# Side-chain replacements in a minibinder against a Streptomyces DUF3558 protein

The starting design is a 76-residue minibinder that lays its fourth strand and its helix against the target, a DUF3558 domain-containing protein from Streptomyces. All structures and binding changes here are computed, and none is measured.

Target: MRPETLLTSGFFAALALTAVGMLTGCSGSDEGKNYAVPKSFCGVSLNPDLIDELLPSGNKIGVQEKNPVPSLKRCQVNVDGKVALRVNQEWWQEGDTVVDVAQGVPQVKSAVLADDSDFLLTGTGAVQQARCTGSERPGRVLFITAQVYADGVDDSEAMQKLITAYTRAVEGSAVCR

Starting binder: QELRYLTYYYEFKKYKDENGVYYKLTVYVIDGDNVYEYEFDSKDLDPAVFAAILDFFNIDPETDDSYTGRRSFFIE

Backbone model:
């Protein structure tokens, strides 16, 4: 009933606060990939091969950090000016599950939750709950989501390695305290 | 604090007409007992504004097919 309040206090106010930063990495040469993948992704350090295995051929890489709302930190990798990969840190309400989060991740719509697992995964996407037990965010749970956008990139083994390593790096960081 | 947890249900659709491909995003916002509906049409908006709206929902119009989804956020 109050669309102006929604647009100003929440939905579109969050969009208006979106900042876009572009970082151009040095070009490295391997067949088809004339760029170098950096070791740090928006403050998360991990083996760059884990990112590289989910990126397309191209000449220029860019890494952007965005915070569309306080509960969402997005690390976006572009190749040749096109979005190629997003990895997000998403704070959700306690009680929400990987299945709830997956409703916003079309890349995992075909995934089946394995027994005793806290993740959903395909060759183009993932949702994993992070184990954050600190008191800094009471009543909240953290999820890591990943989305491949590059044509021709579909690799479930690479996705599993990435989401596992990224999640563990976040769990060991100040984000999870 | 004044923490708000909002849930957005959305429907992203691709269309084609004689002028090419265009897109619509319908968003339903749940706020307590109230549901608000908004429709965004790529033909009616600045392309950068429409792209920013889709970016909020992690939608890339070049690669994503039509999709009905949900996102929730703490937006304070």
């Amino acid at each position: 009933m109050r669309p102006e309040t929604l647009l100003t206090s929440g939905f579109f106010a969050a969009l208006a606060l979106t900042a876009v930063g572009m970082l151009t990495g040095c070009s490295g040469s391997d067949e088809g990939k004339n760029y170098a993948v950096p070791k740090s992704f928006c403050g998360v350090s991990l083996n760059p091969d884990l990112i590289d295995e989910l990126l397309p051929s191209g000449n220029k890489i860019g890494v952007q950090e965005k915070n569309p709302v306080p509960s969402l930190k997005r690390c976006q990798v572009n190749v040749d000016g096109k979005v190629a990969l997003r990895v997000n840190q998403e704070w959700w309400q306690e009680g929400d599950t990987v299945v709830d989060v997956a409703q916003g991740v079309p890349q995992v719509k075909s995934a089946v939750l394995a027994d005793d697992s806290d993740f959903l995964l395909t060759g183009t996407g993932a949702v994993q709950q992070a184990r954050c037990t600190g008191s800094e965010r009471p009543g909240r749970v953290l999820f890591i989501t990943a989305q491949v956008y590059a044509d021709g990139v579909d690799d479930s083994e690479a996705m599993q390695k990435l989401i596992t390593a990224y999640t563990r790096a976040v769990e060991g960081s100040a984000v999870c305290r | 604090q004044e923490l708000r947890y909002l849930t957005y249900y959305y429907e992203f659709k691709k269309y084609k007409d004689e002028n090419g491909v265009y897109y619509k995003l319908t968003v339903y916002v749940i706020d307590g007992d109230n549901v608000y509906e908004y429709e965004f049409d790529s033909k009616d908006l600045d392309p950068a504004v429409f792209a920013a709206i889709l970016d909020f929902f992690n939608i890339d119009p070049e690669t994503d097919d039509s999709y009905t989804g949900r996102r929730s956020f703490f937006i304070e």

The binder's fourth strand runs past the target's Val69, Trp92 and Gln103, while its helix faces Lys66, Arg74 and Arg86. Each mutant is compared with the parent sequence, the best design so far. Replacements are always in the binder, and the partners they contact are in the target.

## Tyr5 to Arg, Tyr10 to Asp, Phe40 to Val, Asn58 to Leu

Tyr5 rests on the target's Trp92 and Gln93 and hydrogen-bonds to Gln93 and Asp96. Tyr10 grazes Gln103 and Gly104, Phe40 meets Phe12, and Asn58 hydrogen-bonds to Arg74 and Tyr149. Are these replacements bad news for binding?

Yes, predicted binding falls sharply. The mutant cannot be placed reliably. Losing aromatic packing and hydrogen bonds together may explain this, and the parent sequence stays.

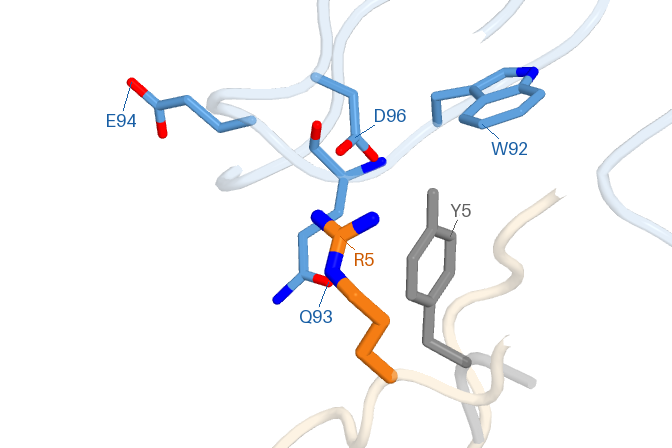
Tyr5 to Arg on the parent's pose near target Trp92, Gln93 and Asp96, with the old side chain gray, the new one orange and target residues blue. The close-ups each come from a single predicted structure, whose polar contacts are dashed; a bond that most other predictions lack is treated as absent in the text.

## Leu6 to Met, Tyr36 to Met, Thr63 to Tyr, Phe74 to Glu

Binder Leu6 has no lasting partner, Tyr36 touches the target's Met1, and Thr63 brushes Tyr149. Phe74 nestles among Ser71, Trp91, Trp92, Gln93 and Arg140. What happens to binding with these replacements?

Predicted binding decreases greatly, and no dependable pose emerges. A carboxylate probably suits the tryptophan-lined site poorly, although the other changes may contribute. The mutant is dropped.

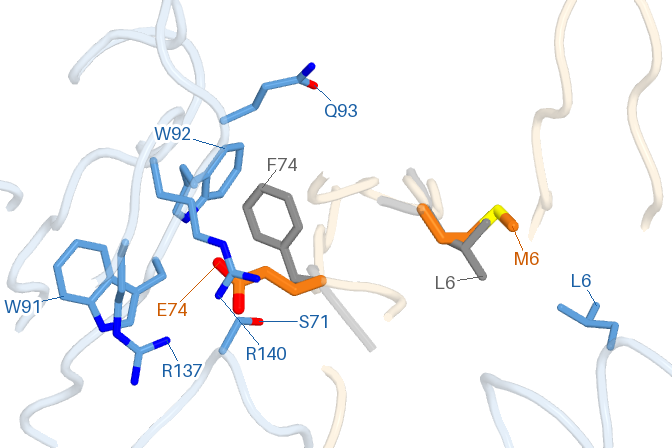
Phe74 to Glu and Leu6 to Met on the parent's pose, with target Leu6, Trp91, Trp92 and Arg140.

## Tyr36 to Trp, Phe73 to Tyr

Tyr36, in the third strand, touches the target's Met1. Phe73, in the fourth, lies against Val69 and Leu72. Does binding survive these replacements intact?

Yes, and it is predicted to improve. Trp36 meets Pro3, Tyr73 keeps Val69, and binder Arg71 gains contact with Gly104. Both positions stay aromatic, which may preserve their fit, but the contacts do not clearly explain the gain. This becomes the parent sequence.

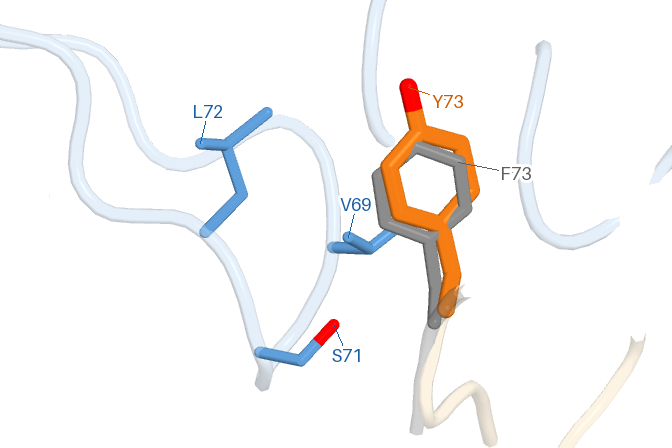
Phe73 to Tyr beside target Val69, Ser71 and Leu72.

## Phe57 to Lys, Phe74 to Leu

Phe57, in the helix, touches the target's Phe11, and Phe74 fills the site beside Trp91 and Trp92. True or false: these replacements would cost the binder some binding.

True, the predicted loss is large, and the binder's placement becomes uncertain. Lysine brings charge to a nonpolar contact, and leucine lacks a flat ring to set against the tryptophans. Either could matter, and neither is kept.

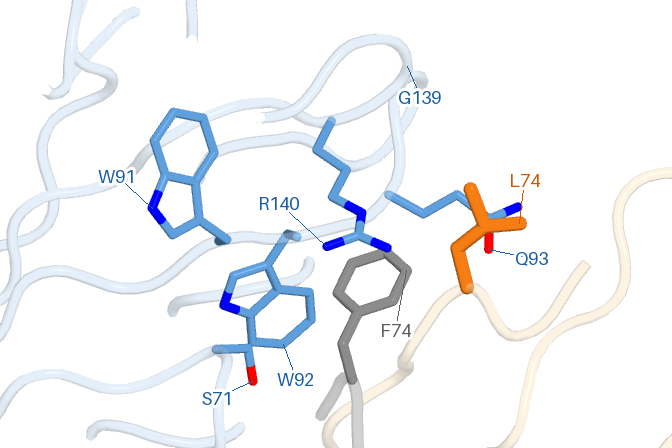
Phe74 to Leu on the parent's pose, among target Trp91, Trp92 and Arg140.

## Phe56 to Tyr, Thr68 to Ser

Phe56, in the helix, contacts the target's Gly10, Phe11 and Val69, while Thr68 only skims Lys109. Do these replacements hurt or help?

They hurt predicted binding badly, leaving no trustworthy pose. The added hydroxyl may be unwelcome in a nonpolar patch, or serine may support the strand less well than threonine. The parent sequence stands.

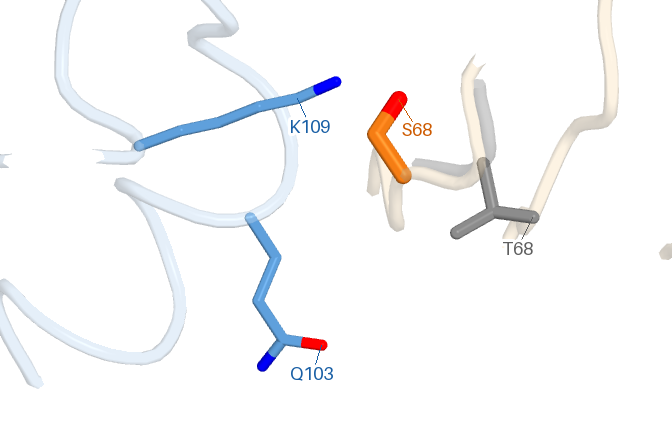
Thr68 to Ser on the parent's pose, near target Gln103 and Lys109.

## Tyr67 to Phe, Glu76 to Asp

Tyr67, in the fourth strand, leans on the target's Pro106, and the terminal Glu76 brushes Pro70. Are these replacements bad news for binding?

No, the prediction is good news. Phe67 reaches Gly104 and Lys109 as well as Pro106, while Asp76 still brushes Pro70. Binder Asp64 and Asn58 gain hydrogen bonds to Tyr149 and Arg86 respectively, though a few contacts lapse, including Asp55's salt bridge to Arg86. A ring without a hydroxyl may settle better against the proline, but neither change is tested alone. Both carry forward.

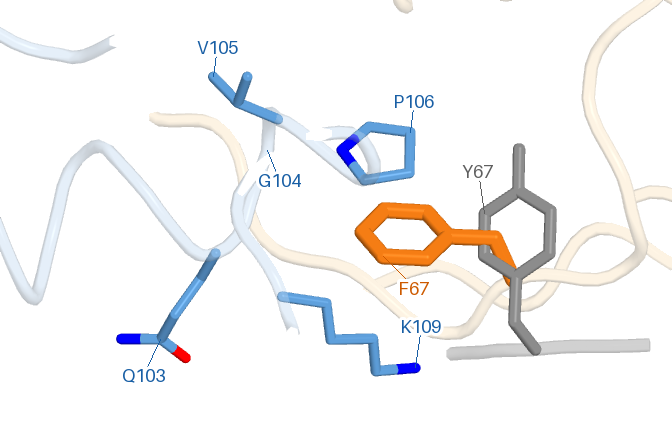
Tyr67 to Phe beside target Gly104, Pro106 and Lys109.

## Phe67 to Trp, Tyr73 to Phe

Phe67 covers the target's Gly104, Pro106 and Lys109, and Tyr73 rests on Val69. What happens to binding with these replacements?

Computed binding decreases steeply. Phe73 keeps Val69, but Trp67 loses Gly104, and binder Asp64 lets go of Tyr149. Asp55 regains its bridge to Arg86. Tryptophan may be too bulky here, or the hydroxyl at 73 may matter. The parent sequence is retained.

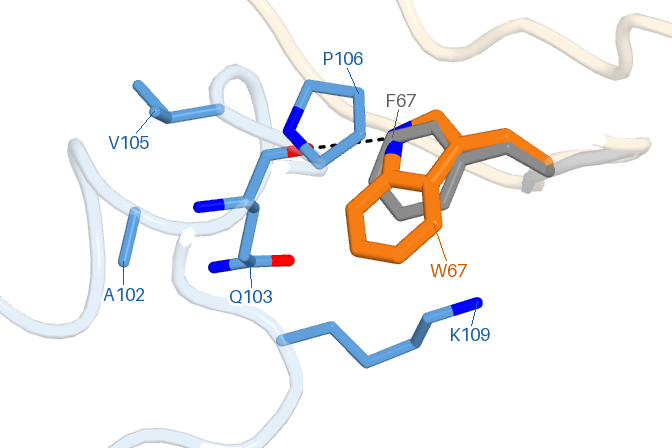
Phe67 to Trp near target Pro106 and Lys109, with the parent laid onto the new pose.

## Leu3 to Gln, Tyr10 to Leu, Gly69 to Thr, Ser72 to Asp

Leu3 lightly touches the target's Arg140, Tyr10 and Gly69 graze Gln103, and Ser72 sits against Trp92. Does binding survive these replacements intact?

No, it is predicted to weaken greatly, with no reliable pose. Aspartate would put charge against a tryptophan, and threonine may crowd the glycine's space, but the cause is unresolved. The mutant is set aside.

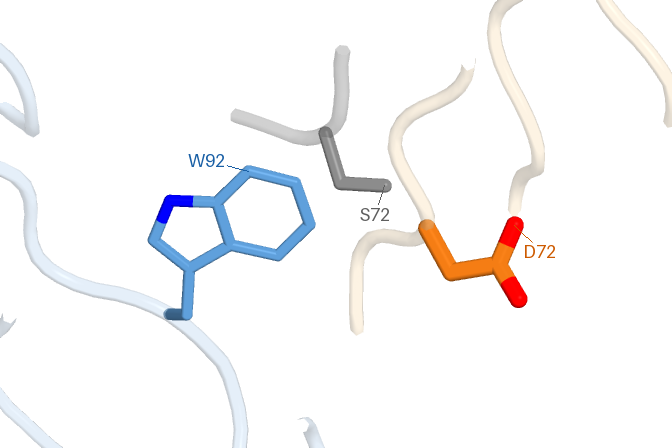
Ser72 to Asp on the parent's pose, beside target Trp92.

## Arg70 to His, Tyr73 to Leu

Arg70 forms a salt bridge with the target's Asp100, and its backbone hydrogen-bonds to those of Gln103 and Gly104. Tyr73 rests on Val69. True or false: these replacements would cost some binding.

True, much of the predicted binding is lost, and the pose is uncertain. Histidine, shorter and mostly neutral, probably cannot maintain the bridge, and leucine removes a ring. Neither carries forward.

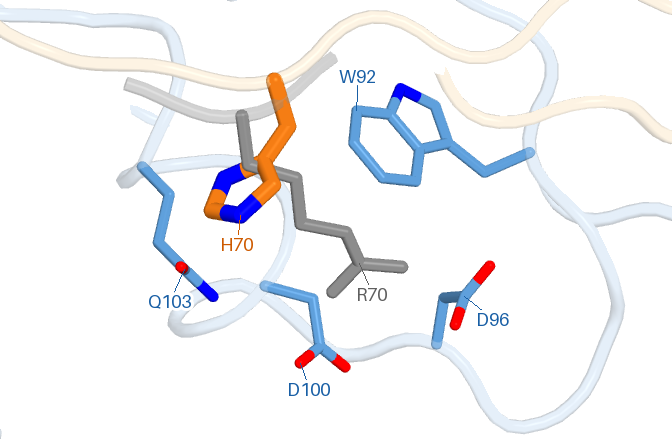
Arg70 to His on the parent's pose, near target Asp100 and Gln103.

## Leu3 to Asp, Glu18 to Lys, Ala52 to Glu, Ile75 to Leu

Leu3 and Ile75, near the binder's ends, skim the target's Arg140 and Val69 respectively. Glu18 and Ala52 have no lasting partners. Do these replacements hurt or help?

They help predicted binding. Asp3 forms a salt bridge with Arg140, Leu75 brushes Pro70, and Lys18 and Glu52 remain off the interface. Binder Asp55 loses a backbone hydrogen bond to Arg74. The new charge pair is a plausible reason for the gain, though it is not isolated. All four enter the parent sequence.

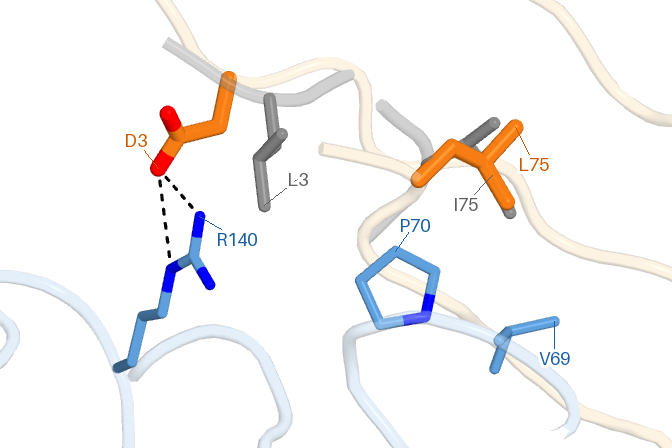
Ile75 to Leu and Leu3 to Asp, with target Val69, Pro70 and Arg140.

## Asn58 to Asp, Phe74 to Leu

Asn58, just past the helix, now hydrogen-bonds to the target's Arg74, Arg86 and Gln147. Phe74 still sits beside Trp91 and Trp92. Are these replacements bad news for binding?

Yes, predicted binding is far weaker, and no pose is convincing. Aspartate might suit the arginines, but it lacks asparagine's hydrogen-bond donor. Leucine at 74 recurs in a poor mutant, suggesting that the ring matters. The parent sequence stays.

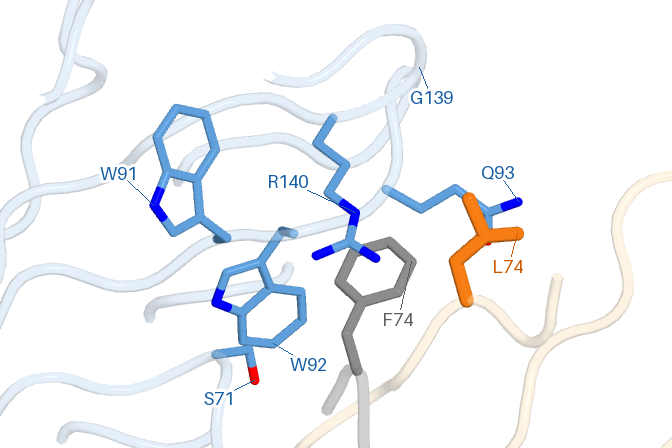
Phe74 to Leu on the parent's pose, with target Ser71, Trp91 and Trp92.

## Asp55 to Leu, Thr63 to Phe

Asp55, in the helix, forms salt bridges with the target's Lys66 and Arg74, and Thr63 touches Tyr149. What happens to binding with these replacements?

Modelled binding decreases sharply, and the binder shifts. Leu55 moves against Val83 and Arg86, while Phe63 finds no lasting partner. Binder Glu62 pairs with Lys82, but Phe56 leaves Val69. The lost salt bridges may have held the helix in place. The mutant is dropped.

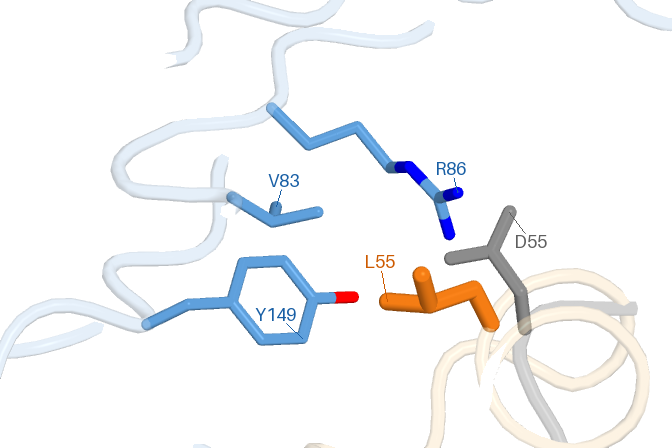
Asp55 to Leu near target Val83, Arg86 and Tyr149, with the parent laid onto the new pose.

## Arg70 to Lys, Ser72 to Glu

Arg70 bridges to the target's Asp100 and pairs with the backbone at Gln103 and Gly104. Ser72 lies against Trp92. Does binding survive these replacements intact?

No, computed binding weakens greatly. Lys70 keeps Gln103 but loses Asp100 and Gly104. Glu72 brings its charge close to Asp96, and binder Tyr5 loses both Asp96 and Trp92. Repulsion and the missing bridge are both plausible causes. Neither replacement is kept.

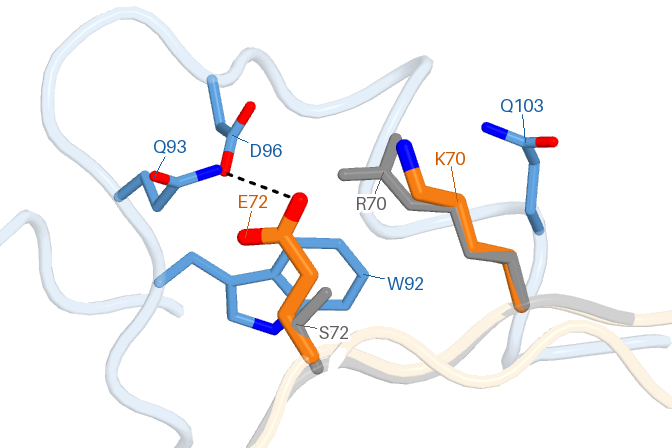
Arg70 to Lys and Ser72 to Glu near target Trp92, Asp96 and Gln103, with the parent laid onto the new pose.

## Arg71 to Tyr, Tyr73 to Gly

Arg71 forms a salt bridge with the target's Glu90 and hydrogen-bonds to the Gly104 backbone. Tyr73 now covers Leu72 as well as Val69. True or false: these replacements would cost some binding.

True, and the predicted cost is large. Tyr71 lies against Leu72 and Trp92 without arginine's polar links, and Gly73 merely skims Ser71 and Trp91. New packing on the target's Leu6 and Phe11 apparently cannot compensate. The parent sequence stands.

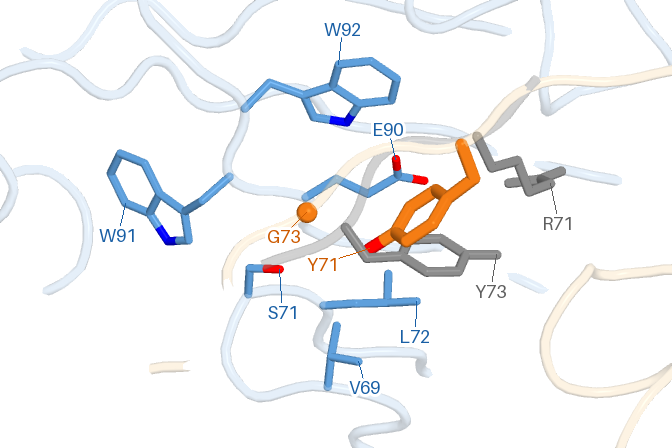
Arg71 to Tyr and Tyr73 to Gly near target Val69, Leu72, Glu90 and Trp92, with the parent laid onto the new pose.

## Arg71 to Lys, Tyr73 to Phe

Arg71 links the target's Glu90 and Gly104, while Tyr73 rests on Val69 and Leu72. Do these replacements hurt or help?

They hurt predicted binding greatly. Lys71 keeps the salt bridge but loses Gly104, and Phe73 retains only Val69. Arginine's branched tip can serve two partners more readily than lysine's amine, which may explain the loss, though the missing hydroxyl at 73 could contribute. The mutant is discarded.

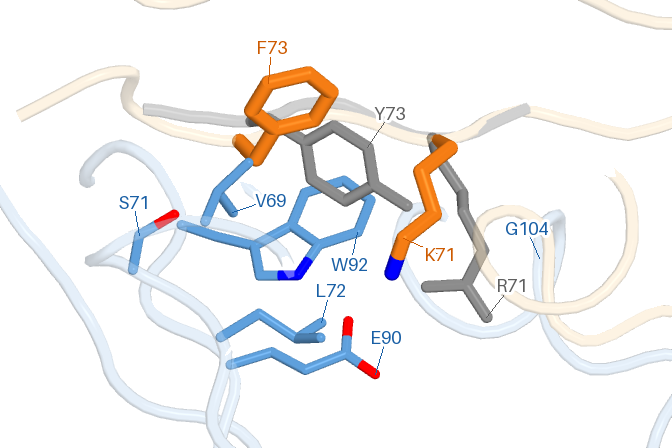
Arg71 to Lys and Tyr73 to Phe, with target Val69, Leu72, Glu90 and Gly104.

## The best design overall

The best design carries Asp3, Lys18, Trp36, Glu52, Phe67, Tyr73, Leu75 and Asp76. Its interface is modelled with confidence, and its predicted binding is far better than the starting design's.

Its sequence: QEDRYLTYYYEFKKYKDKNGVYYKLTVYVIDGDNVWEYEFDSKDLDPAVFAEILDFFNIDPETDDSFTGRRSYFLD

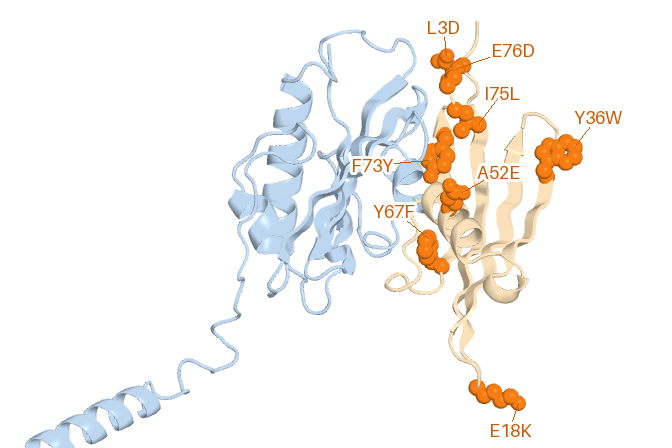
The final complex, with the target pale blue, the binder pale orange and side chains that differ from the start as orange spheres.

## What this target wants

Every mutant combines replacements, so preferences at single positions are inferences. The predictions favor an interface carried by the binder's fourth strand: Phe67 against the target's Pro106, Arg70 reaching Asp100, and Arg71 joining Glu90 and Gly104. They continue with a small, neutral Ser72 against Trp92, Tyr73 over Val69 and Leu72, and Phe74 beside Trp91 and Trp92.

Around that strand, they favor binder Tyr5 bonding to the target's Gln93 and Asp96, Phe56 on Val69, and Asn58 among Arg74, Arg86 and Gln147. Acidic binder residues suit the basic patches, with Asp55 facing Lys66 and Arg74, and Asp3 and Asp76 facing Arg140.

On the binder, the predictions argue against replacing either strand arginine, even with lysine, putting an acid at 72, removing the ring at 73 or 74, enlarging Phe67 to tryptophan, or making position 55 nonpolar.